# Strand, helix and grease: redesigning an antibody against a GCN5 family acetyltransferase

The target is a GCN5 family acetyltransferase from Actinomycetes, possibly one domain of a longer protein. Enzymes of this family move an acetyl group from acetyl-CoA onto another molecule.

Target sequence: MTSDDAPTAAAPLDRIAGSGAMLRDQLVLELDGRVVGDILVRVEDAWAQREVAHLAVGTQAELGWTLDPAVGGRGLATEAVRAALRIAFEGLGVRRVVASAFADNAPSLRLAERVGVRRESYAVADSLHRDLGWMDGVGYALLAEEWAARA

The site poses a mixed chemical problem. A strand running through Leu27, Val28, Leu29 and Glu30 lies beside helices that contribute Leu76, Glu79, Ala80, Ala83, Ile87 and Glu90. Greasy side chains and small alanines sit close to charged residues, including Arg24, Glu30 and Arg86. A binder has to bury oil against oil, satisfy the charges and still fit the contours.

The binder is an antibody Fv, with a heavy chain (HC) and a light chain (LC), each numbered sequentially from its first residue.

Starting HC and LC: VH: EVQLLESGGGLVQPGGSLRLSCAASGFFFKIFLMAWVRQAPGKGLEWVSRIDGDDGKTHYADSVKGRFTISRDNSKNTLYLQMNSLRAEDTAVYYCAGPNIFVIRLGDPNGYGEYAHWGQGTLVTVSS VL: DIQMTQSPSSLSASVGDRVTITCRASQSISSYLAWYQQKPGKAPKLLIYKASSLQTGVPSRFSGSGSGTEFSLTISGLQPDDFATYYCQQYNSDVYTFGQGTKVEIK

Folding the sequences together gives this model.
Amino acid sequence: MTSDDAPTAAAPLDRIAGSGAMLRDQLVLELDGRVVGDILVRVEDAWAQREVAHLAVGTQAELGWTLDPAVGGRGLATEAVRAALRIAFEGLGVRRVVASAFADNAPSLRLAERVGVRRESYAVADSLHRDLGWMDGVGYALLAEEWAARA
Amino acid sequence: EVQLLESGGGLVQPGGSLRLSCAASGFFFKIFLMAWVRQAPGKGLEWVSRIDGDDGKTHYADSVKGRFTISRDNSKNTLYLQMNSLRAEDTAVYYCAGPNIFVIRLGDPNGYGEYAHWGQGTLVTVSS
Amino acid sequence: DIQMTQSPSSLSASVGDRVTITCRASQSISSYLAWYQQKPGKAPKLLIYKASSLQTGVPSRFSGSGSGTEFSLTISGLQPDDFATYYCQQYNSDVYTFGQGTKVEIK
Repeated sequence: MTSDDAPTAAAPLDRIAGSGAMLRDQLVLELDGRVVGDILVRVEDAWAQREVAHLAVGTQAELGWTLDPAVGGRGLATEAVRAALRIAFEGLGVRRVVASAFADNAPSLRLAERVGVRRESYAVADSLHRDLGWMDGVGYALLAEEWAARA
Repeated sequence: EVQLLESGGGLVQPGGSLRLSCAASGFFFKIFLMAWVRQAPGKGLEWVSRIDGDDGKTHYADSVKGRFTISRDNSKNTLYLQMNSLRAEDTAVYYCAGPNIFVIRLGDPNGYGEYAHWGQGTLVTVSS
Repeated sequence: DIQMTQSPSSLSASVGDRVTITCRASQSISSYLAWYQQKPGKAPKLLIYKASSLQTGVPSRFSGSGSGTEFSLTISGLQPDDFATYYCQQYNSDVYTFGQGTKVEIK
């Protein structure tokens, strides 16, 4: 009967447990003093029933990345995403990280799998591409205990 | 956006103790290197101590080793400096400092030892 | 500990001058060197990191160079806002160290 679909925007990042929340969710990637990309680490609430929604505040992070081809082929892309995962789990204390990509974005899919983020979903025609129209999406996730087990 | 605010300075007698605090906001405190740097009146900067983010390992200047203890409380986003057996030469403004936290430096394991963020400092005076 | 020796200890210069400050490390620090500017009563401000990388928001008239044991900070076209004390800092070892400082004075 009562099912809250999402928390409101009134739950800002600075209310996250651990009080170490970022004021910005974009991290700059540098290589030899040059900007070569960015990574999104956006803290969000998990879905929760209204009665326990306060326990889900700030418990998840969305990861996204835009990488210059110059970081390809040298393990640098893997290093970048692992740094972002460390920030999310160890710095921000989230319990779960999610990432999604268009199903035809093979470089991003390979990178997600190389860093060990677990594929969880395939969504038919769920995402709008600016040139290609409605595209399938692939969802990935990692839990804090899965991250910790990799030590 | 990043803010560091020191407190706990004051007048103390030689041999006394004092604890400094640095409240941090605007970043993910837990995993970053934090440090104390001091400056005696009319003198240059002196690095005092740092605490590593990931393993909590601590490092001290020889001038304070054994007397000062750096620590952090991640639940309060607060860095501490416990100063024991204080001496007149410990008289200084004490700054809390941290690296640029919105940058990931690829291929550079030592790339975060510069201090991009500083507090305004708190004065410690050790005098009889 | 790695000792950092700055020279000169002070200098006098006019607006528009090109000034160069040097910093020598007692052993190699690769390129792990930062430069700071400090004005009286204020916290230090980072100018240069990794020997030659300009910190965001720092004017391009500041530049850094060097590696190993010899480093320099250059101010091309000194401005009134640049009269301050400058420090180098190494971060190559577990224990970081600052140079003694260089005071840049008007005239």

In the starting model, the long third loop of the HC (CDR-H3) does most of the work. Its backbone hydrogen bonds with the target's Val28 and Glu30, while Phe102, Ile104 and Leu106 pack around them. HC Phe28 and Ile31, in CDR-H1, cover the helix near Ile87. Everything here, structures and outcomes alike, comes from computation rather than measurement, and real binding may differ.

## Round 1: HC Phe32 to Tyr, Ile101 to Pro and Val103 to Ile

True or false: together, these three mutations are predicted to make the antibody a weaker binder of the target. False; it is expected to become a stronger one, and the trio enters the running best.

The modelled contacts change little. HC Tyr32, in CDR-H1, now grazes the target's Ile87, which Phe32 did not steadily reach. In CDR-H3, Pro101 touches Leu27 as lightly as Ile101 did, and Ile103 still packs against Glu30, as Val103 did. Ile103 is slightly larger and may cover a little more surface, but the three arrive together, so none can claim the gain.

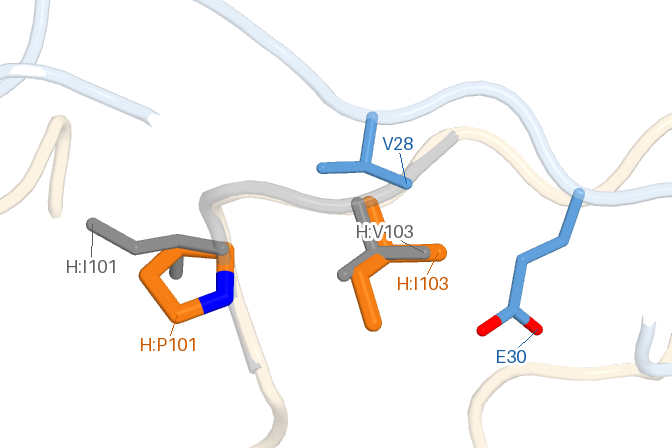
HC Val103 to Ile and Ile101 to Pro, with the old side chains in gray, the new ones in orange and the target's Val28 and Glu30 in blue. Throughout, dashed lines are the polar contacts of just the one model drawn; only those that persist from model to model count as bonds in the text.

## Round 2: LC Ser53 to Asn

Would binding be expected to shift with LC Ser53 to Asn? It shifts upward in the prediction, and Asn53 joins the running best.

This residue sits in CDR-L2, at the edge of the interface. Ser53 only brushes the target's Gly33; Asn53 brushes both Gly33 and Asp32. Asparagine is larger than serine and still polar, which probably suits this edge beside an acidic residue. The contact remains light, so the explanation is modest.

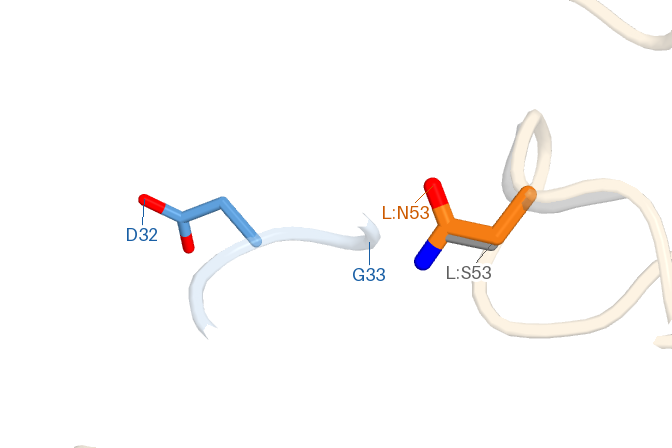
LC Ser53 to Asn beside the target's Asp32 and Gly33.

## Round 3: HC Phe102 to Trp, Ile104 to Trp and Leu106 to Phe

Does enlarging three CDR-H3 side chains at once confer improved predicted recognition? No, recognition is expected to worsen greatly, and the running best stands.

Before the change, Phe102 packs on the target's Met22, Arg24 and Leu27; Ile104 on Leu27, Leu29, Ala83 and Ile87; and Leu106 on Leu76, Glu79 and Ala80. The model can't place the new version reliably, so its contacts can't be read. Too much bulk for the site is a plausible reason, though the round can't say which residue matters most.

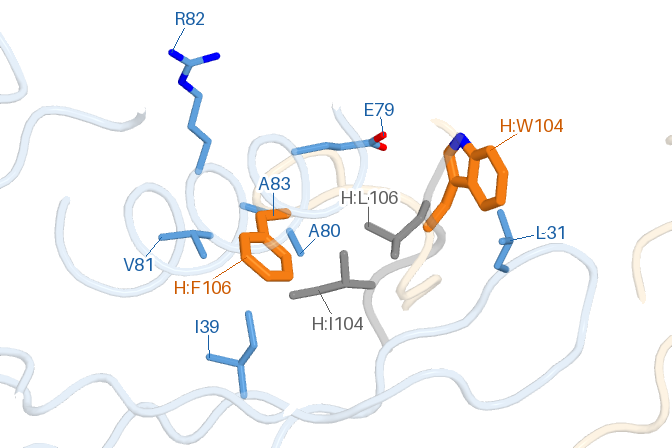
HC Leu106 to Phe and Ile104 to Trp, laid onto the earlier design's pose, near the target's Glu79, Ala80 and Ala83.

## Round 4: HC Phe102 to Ser, Leu106 to Thr and LC Tyr49 to Val

True or false: this trio is predicted to weaken the binder. True, and by a large margin; the running best is kept.

The modelled antibody settles somewhere else on the target. Ser102 merely grazes Leu40, while Thr106 packs on Gly64, Trp65 and Ala101 and hydrogen bonds to the backbone of Trp65. LC Tyr49, a framework residue that had hydrogen bonded to Glu30, becomes a valine with no steady contact. The trio swaps two greasy side chains for small polar ones and removes a polar group, which may leave too little to hold the original pose. The separate contributions remain unknown.

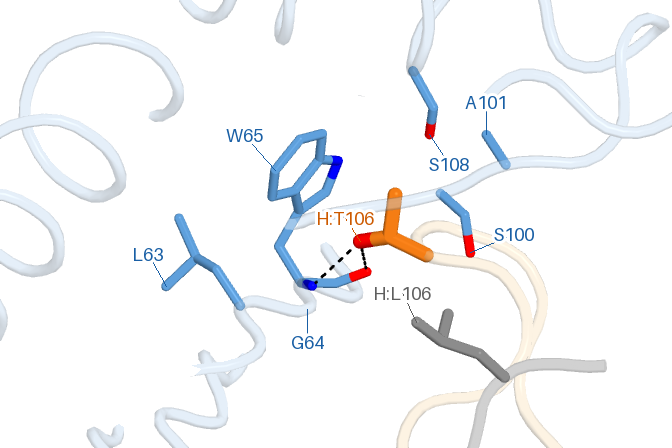
HC Leu106 to Thr, with the old binder laid onto the new pose, near the target's Gly64, Trp65 and Ala101.

## Round 5: HC Phe102 to Asp

How would binding be expected to shift with HC Phe102 to Asp alone? It shifts sharply downward in the prediction, so Phe102 stays.

Asp102 keeps the backbone hydrogen bonding with the target's Val28 but loses the packing on Met22, Arg24 and Leu27. The likely reason is simple: a small, charged side chain can't replace a large greasy one against Met22 and Leu27. Arg24's opposite charge does not rescue it, and the model shows no salt bridge between them.

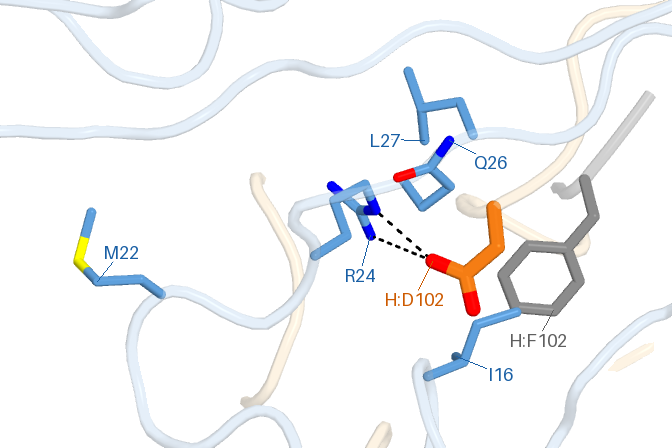
HC Phe102 to Asp near the target's Met22, Arg24 and Leu27.

## Round 6: HC Ile104 to Phe

Does HC Ile104 to Phe improve predicted recognition of the target? No, recognition worsens, and Ile104 remains in the running best.

Phe104 retains every listed contact of its predecessor: packing on Leu27, Leu29, Ala83 and Ile87, and backbone hydrogen bonds with Val28 and Glu30. The losses appear nearby, where HC Ile31 no longer packs on Glu90 and Phe102 no longer packs on Leu27. The larger aromatic ring may fit at its neighbors' expense.

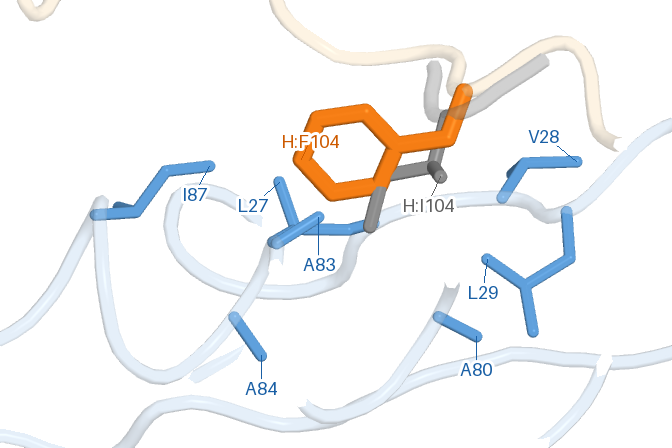
HC Ile104 to Phe among the target's Leu27, Leu29, Ala83 and Ile87.

## Round 7: HC Asp54 to Gln, Phe102 to Leu and Arg105 to Tyr

True or false: these three HC mutations are predicted to make a weaker binder. True; the running best doesn't change.

Gln54, in CDR-H2, grazes the target's Arg86 just as Asp54 does in the running best. Leu102 keeps its backbone bond with Val28 but trades packing on Met22, Arg24 and Leu27 for packing on Asp25. Tyr105 still packs on Glu30, but the salt bridge made by Arg105 is gone. HC Lys30 gains packing on Gly91, evidently not enough to compensate. Losing a charge pair is a reasonable suspect, but the mutations came as a set.

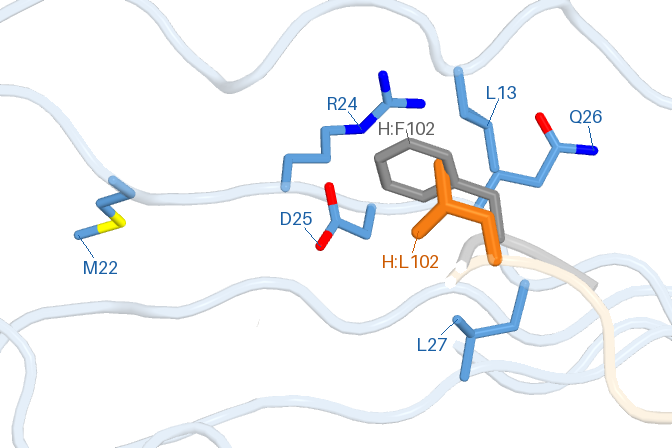
HC Phe102 to Leu near the target's Met22, Arg24, Asp25 and Leu27.

## Round 8: HC Ile104 to Leu

Would HC Ile104 to Leu be expected to shift binding? It hardly does in the prediction; without a gain, Ile104 stays in the running best.

Leu104 preserves the backbone hydrogen bonds with the target's Val28 and Glu30 and still packs on Leu29 and Ala83. It gives up packing on Leu27 and Ile87, and neighboring HC Phe102 loses Met22 and Leu27. Those losses would suggest a decline, so the contacts don't fully explain the level result. Leucine and isoleucine are similar in size and greasiness, which may be why the swap is tolerated.

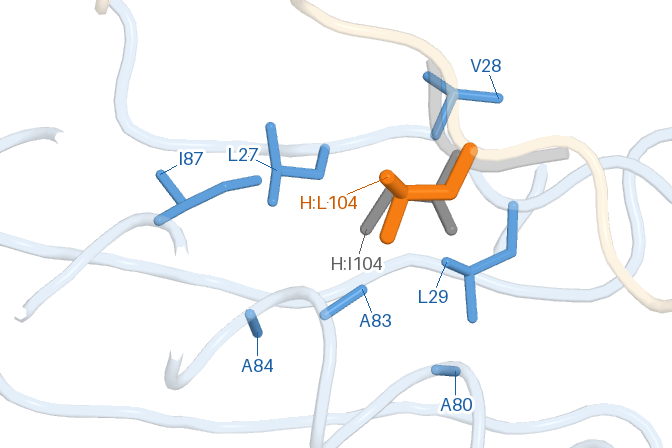
HC Ile104 to Leu among the target's Leu27, Leu29, Ala83 and Ile87.

## Round 9: HC Gly26 to Asn

Does HC Gly26 to Asn confer improved predicted recognition? Yes, recognition improves, and Asn26 is carried forward.

Gly26 sits at the start of CDR-H1 and lightly touches the target's Ala21 and Leu23. Asn26 touches only Ala21, so its own contacts don't account for the gain. Nearby, HC Lys30 begins to pack on Gly91. A better-settled loop is possible, but the model doesn't establish it.

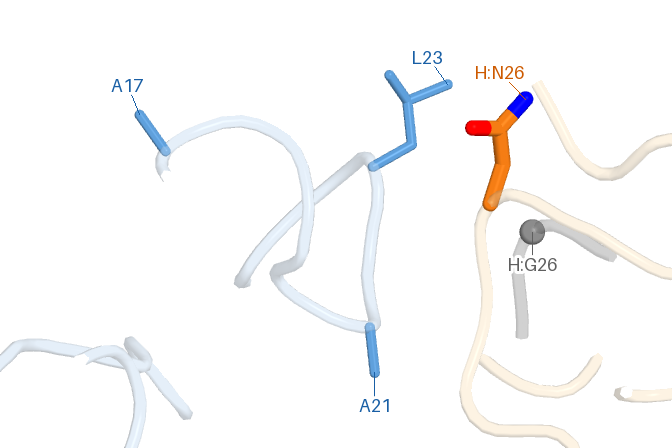
HC Gly26 to Asn near the target's Ala21 and Leu23.

## Round 10: HC Ile104 to Tyr

True or false: HC Ile104 to Tyr is predicted to make the binder weaker. True, and much weaker; Ile104 is retained.

The pose shifts. Ile104 had packed on the target's Leu27, Leu29 and Ala83 while its backbone bonded with Val28 and Glu30; Tyr104 merely skims Glu62 and Ser100. The CDR-H1 contacts from Phe28 to Leu92, Lys30 to Gly91 and Ile31 to Ile87 also disappear. A bulky ring carrying a polar hydroxyl is probably a poor substitute for isoleucine in this greasy spot.

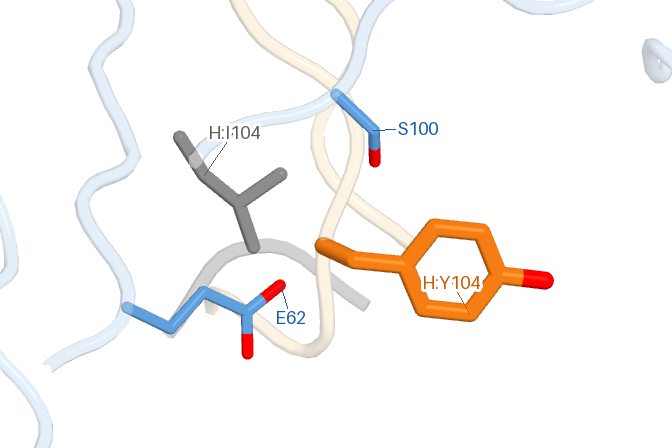
HC Ile104 to Tyr, with the old binder laid onto the new pose, near the target's Glu62 and Ser100.

## Round 11: HC Asn26 to Tyr, Asp54 to Val and Phe102 to Tyr

How would this trio be expected to shift binding? Downward in the prediction, so the running best holds.

Tyr102 looks good in isolation: it packs on the target's Met22, Arg24 and Leu27, hydrogen bonds to the backbone of Leu23 and keeps the backbone bond with Val28. Tyr26 merely grazes Gly20, and Val54 still grazes Arg86. But the pose shifts. HC Phe27 gains packing on Ala21, Met22 and Ile87, while Phe28 loses Leu92, Lys30 loses Gly91 and Ile31 loses Arg86. The added contacts may not repay that disruption, and blame can't be divided among the three.

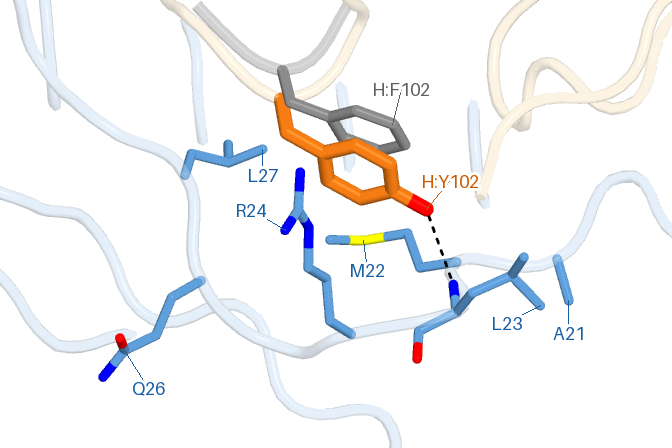
HC Phe102 to Tyr near the target's Met22, Leu23, Arg24 and Leu27.

## Round 12: HC Gly107 to Phe

Does HC Gly107 to Phe improve predicted recognition? No, it worsens greatly, and Gly107 stays.

Gly107 has no side chain, and its backbone hydrogen bonds to the target's Glu79. Phe107 packs on Leu76 and Glu79 but loses that bond. HC Ile104 gains Ile87 and Arg105 gains packing on Glu30, while Ile31 loses Arg86. Adding a large ring where there was only a hydrogen probably costs this tight spot more than the new packing returns.

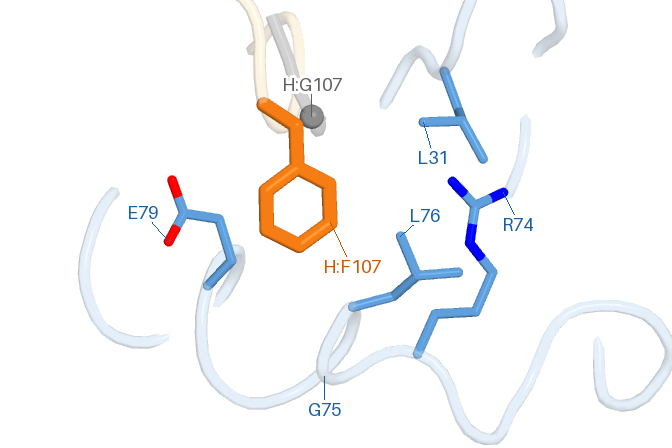
HC Gly107 to Phe near the target's Leu76 and Glu79.

## Round 13: HC Phe102 to Val

True or false: HC Phe102 to Val is predicted to weaken the binder. True; Phe102 remains in the running best.

Val102 still packs on the target's Leu27 and keeps the backbone bond with Val28, but no longer packs on Arg24. HC Phe28 also loses Gly91. Valine is greasy but much smaller than phenylalanine, so it probably covers too little surface here.

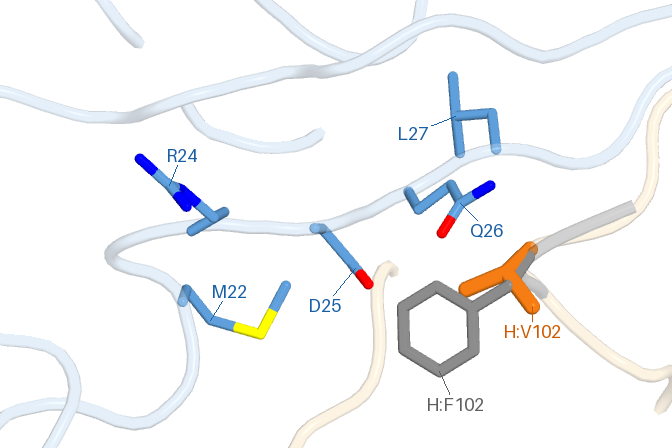
HC Phe102 to Val near the target's Arg24 and Leu27.

## Round 14: HC Leu106 to Phe

What shift in binding would be expected from HC Leu106 to Phe by itself? A large downward one in the prediction, leaving Leu106 in place.

Phe106 keeps the backbone bonding with the target's Glu30 and the packing on Leu76, Glu79 and Ala80, and even adds Leu29. Yet HC Lys30 loses Gly91, and Ile31 loses Glu90 and Gly91. The extra bulk may strain the fit elsewhere, so more local packing does not mean a better predicted binder.

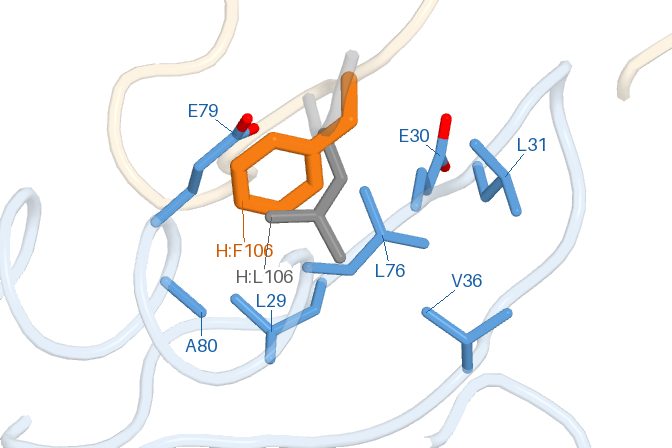
HC Leu106 to Phe among the target's Leu29, Leu76, Glu79 and Ala80.

## Round 15: HC Pro101 to Ser

Does HC Pro101 to Ser confer improved predicted recognition? No, recognition worsens greatly, and Pro101 is kept.

Ser101 touches the target's Leu27 as faintly as Pro101 does. Other contacts even increase: HC Phe28 packs on Leu27, the backbone of Ile31 hydrogen bonds to Arg86, and Ile104 packs on Ile87. The contacts therefore don't explain the drop. Proline is more rigid than serine, so a less ordered loop is one possibility.

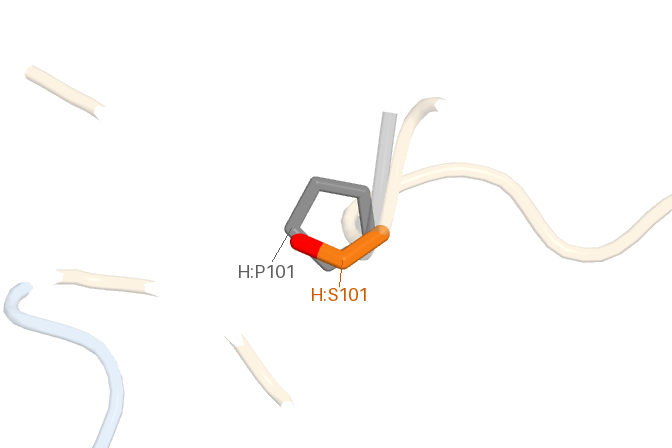
HC Pro101 to Ser, with no target residue close enough to be drawn.

## Round 16: HC Asp54 to Tyr, Ile103 to Gln and Leu106 to Tyr

True or false: this combination is predicted to make the antibody a weaker binder. True, by a wide margin; the running best is unchanged.

Asp54 had only grazed the target's Arg86, but Ile103 packed on Glu30 and Leu106 on Leu76, Glu79 and Ala80. The replacements have no reliably modelled placement, so their contacts can't be compared. Putting polar groups where Ile103 and Leu106 were greasy may hurt, though the round can't separate the three effects.

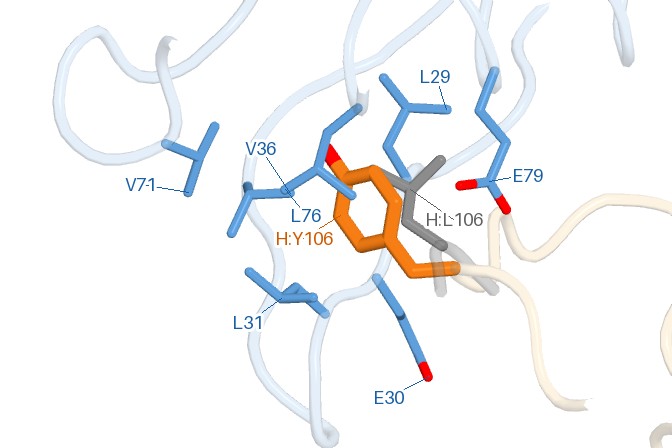
HC Leu106 to Tyr, laid onto the earlier design's pose, near the target's Leu76 and Glu79.

## Round 17: HC Phe28 to Tyr

Would HC Phe28 to Tyr be expected to shift binding? Not appreciably in the prediction, so Phe28 stays.

Both side chains pack on the target's Ile87, Gly91 and Leu92. Tyrosine keeps the aromatic ring and adds a hydroxyl, which seems neither to help nor to harm at this position.

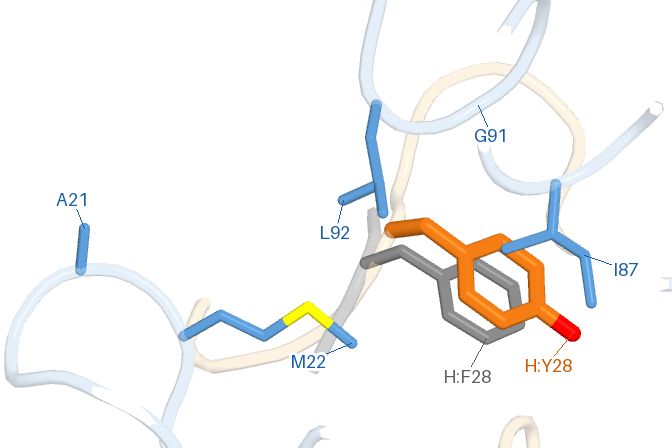
HC Phe28 to Tyr near the target's Ile87, Gly91 and Leu92.

## The resulting design

The overall best is the design from round 9. It carries HC Gly26 to Asn, Phe32 to Tyr, Ile101 to Pro and Val103 to Ile, plus LC Ser53 to Asn, and is predicted to bind far better than the start.

Final HC and LC: VH: EVQLLESGGGLVQPGGSLRLSCAASNFFFKIYLMAWVRQAPGKGLEWVSRIDGDDGKTHYADSVKGRFTISRDNSKNTLYLQMNSLRAEDTAVYYCAGPNPFIIRLGDPNGYGEYAHWGQGTLVTVSS VL: DIQMTQSPSSLSASVGDRVTITCRASQSISSYLAWYQQKPGKAPKLLIYKASNLQTGVPSRFSGSGSGTEFSLTISGLQPDDFATYYCQQYNSDVYTFGQGTKVEIK

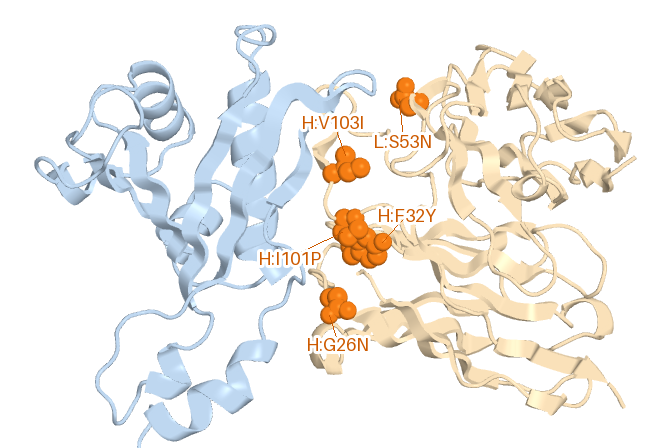
The whole final complex, with the target in pale blue, the binder in pale orange and the side chains that differ from the start as orange spheres.

## What this target wants from a binder

The predictions favor a CDR-H3 that keeps its backbone bonded to the target's Val28 and Glu30 while filling the surroundings with well-sized greasy side chains. At HC 102, phenylalanine is the best choice tried: aspartate and valine each fall short alone, while tryptophan, serine, leucine and tyrosine were tested only in losing combinations. At HC 104, a branched aliphatic side chain suits Leu27, Leu29 and Ala83; leucine matches isoleucine, but phenylalanine and tyrosine do worse.

HC 106 favors leucine against Leu76, Glu79 and Ala80. Phenylalanine fails there alone, while threonine and tyrosine appear only in losing sets. HC 107 favors glycine over phenylalanine, with its backbone bonded to Glu79. HC 101 favors proline over serine, for reasons the contacts leave open.

Around this core, HC 28 accepts phenylalanine or tyrosine beside Ile87, Gly91 and Leu92. Asparagine is favored at HC 26 and LC 53. Keeping HC Arg105 and LC Tyr49 near Glu30 looks prudent, though their replacements were never tested alone. Above all, avoid judging a mutation by its new contacts only: several added packing or kept it intact, yet were predicted to bind less well.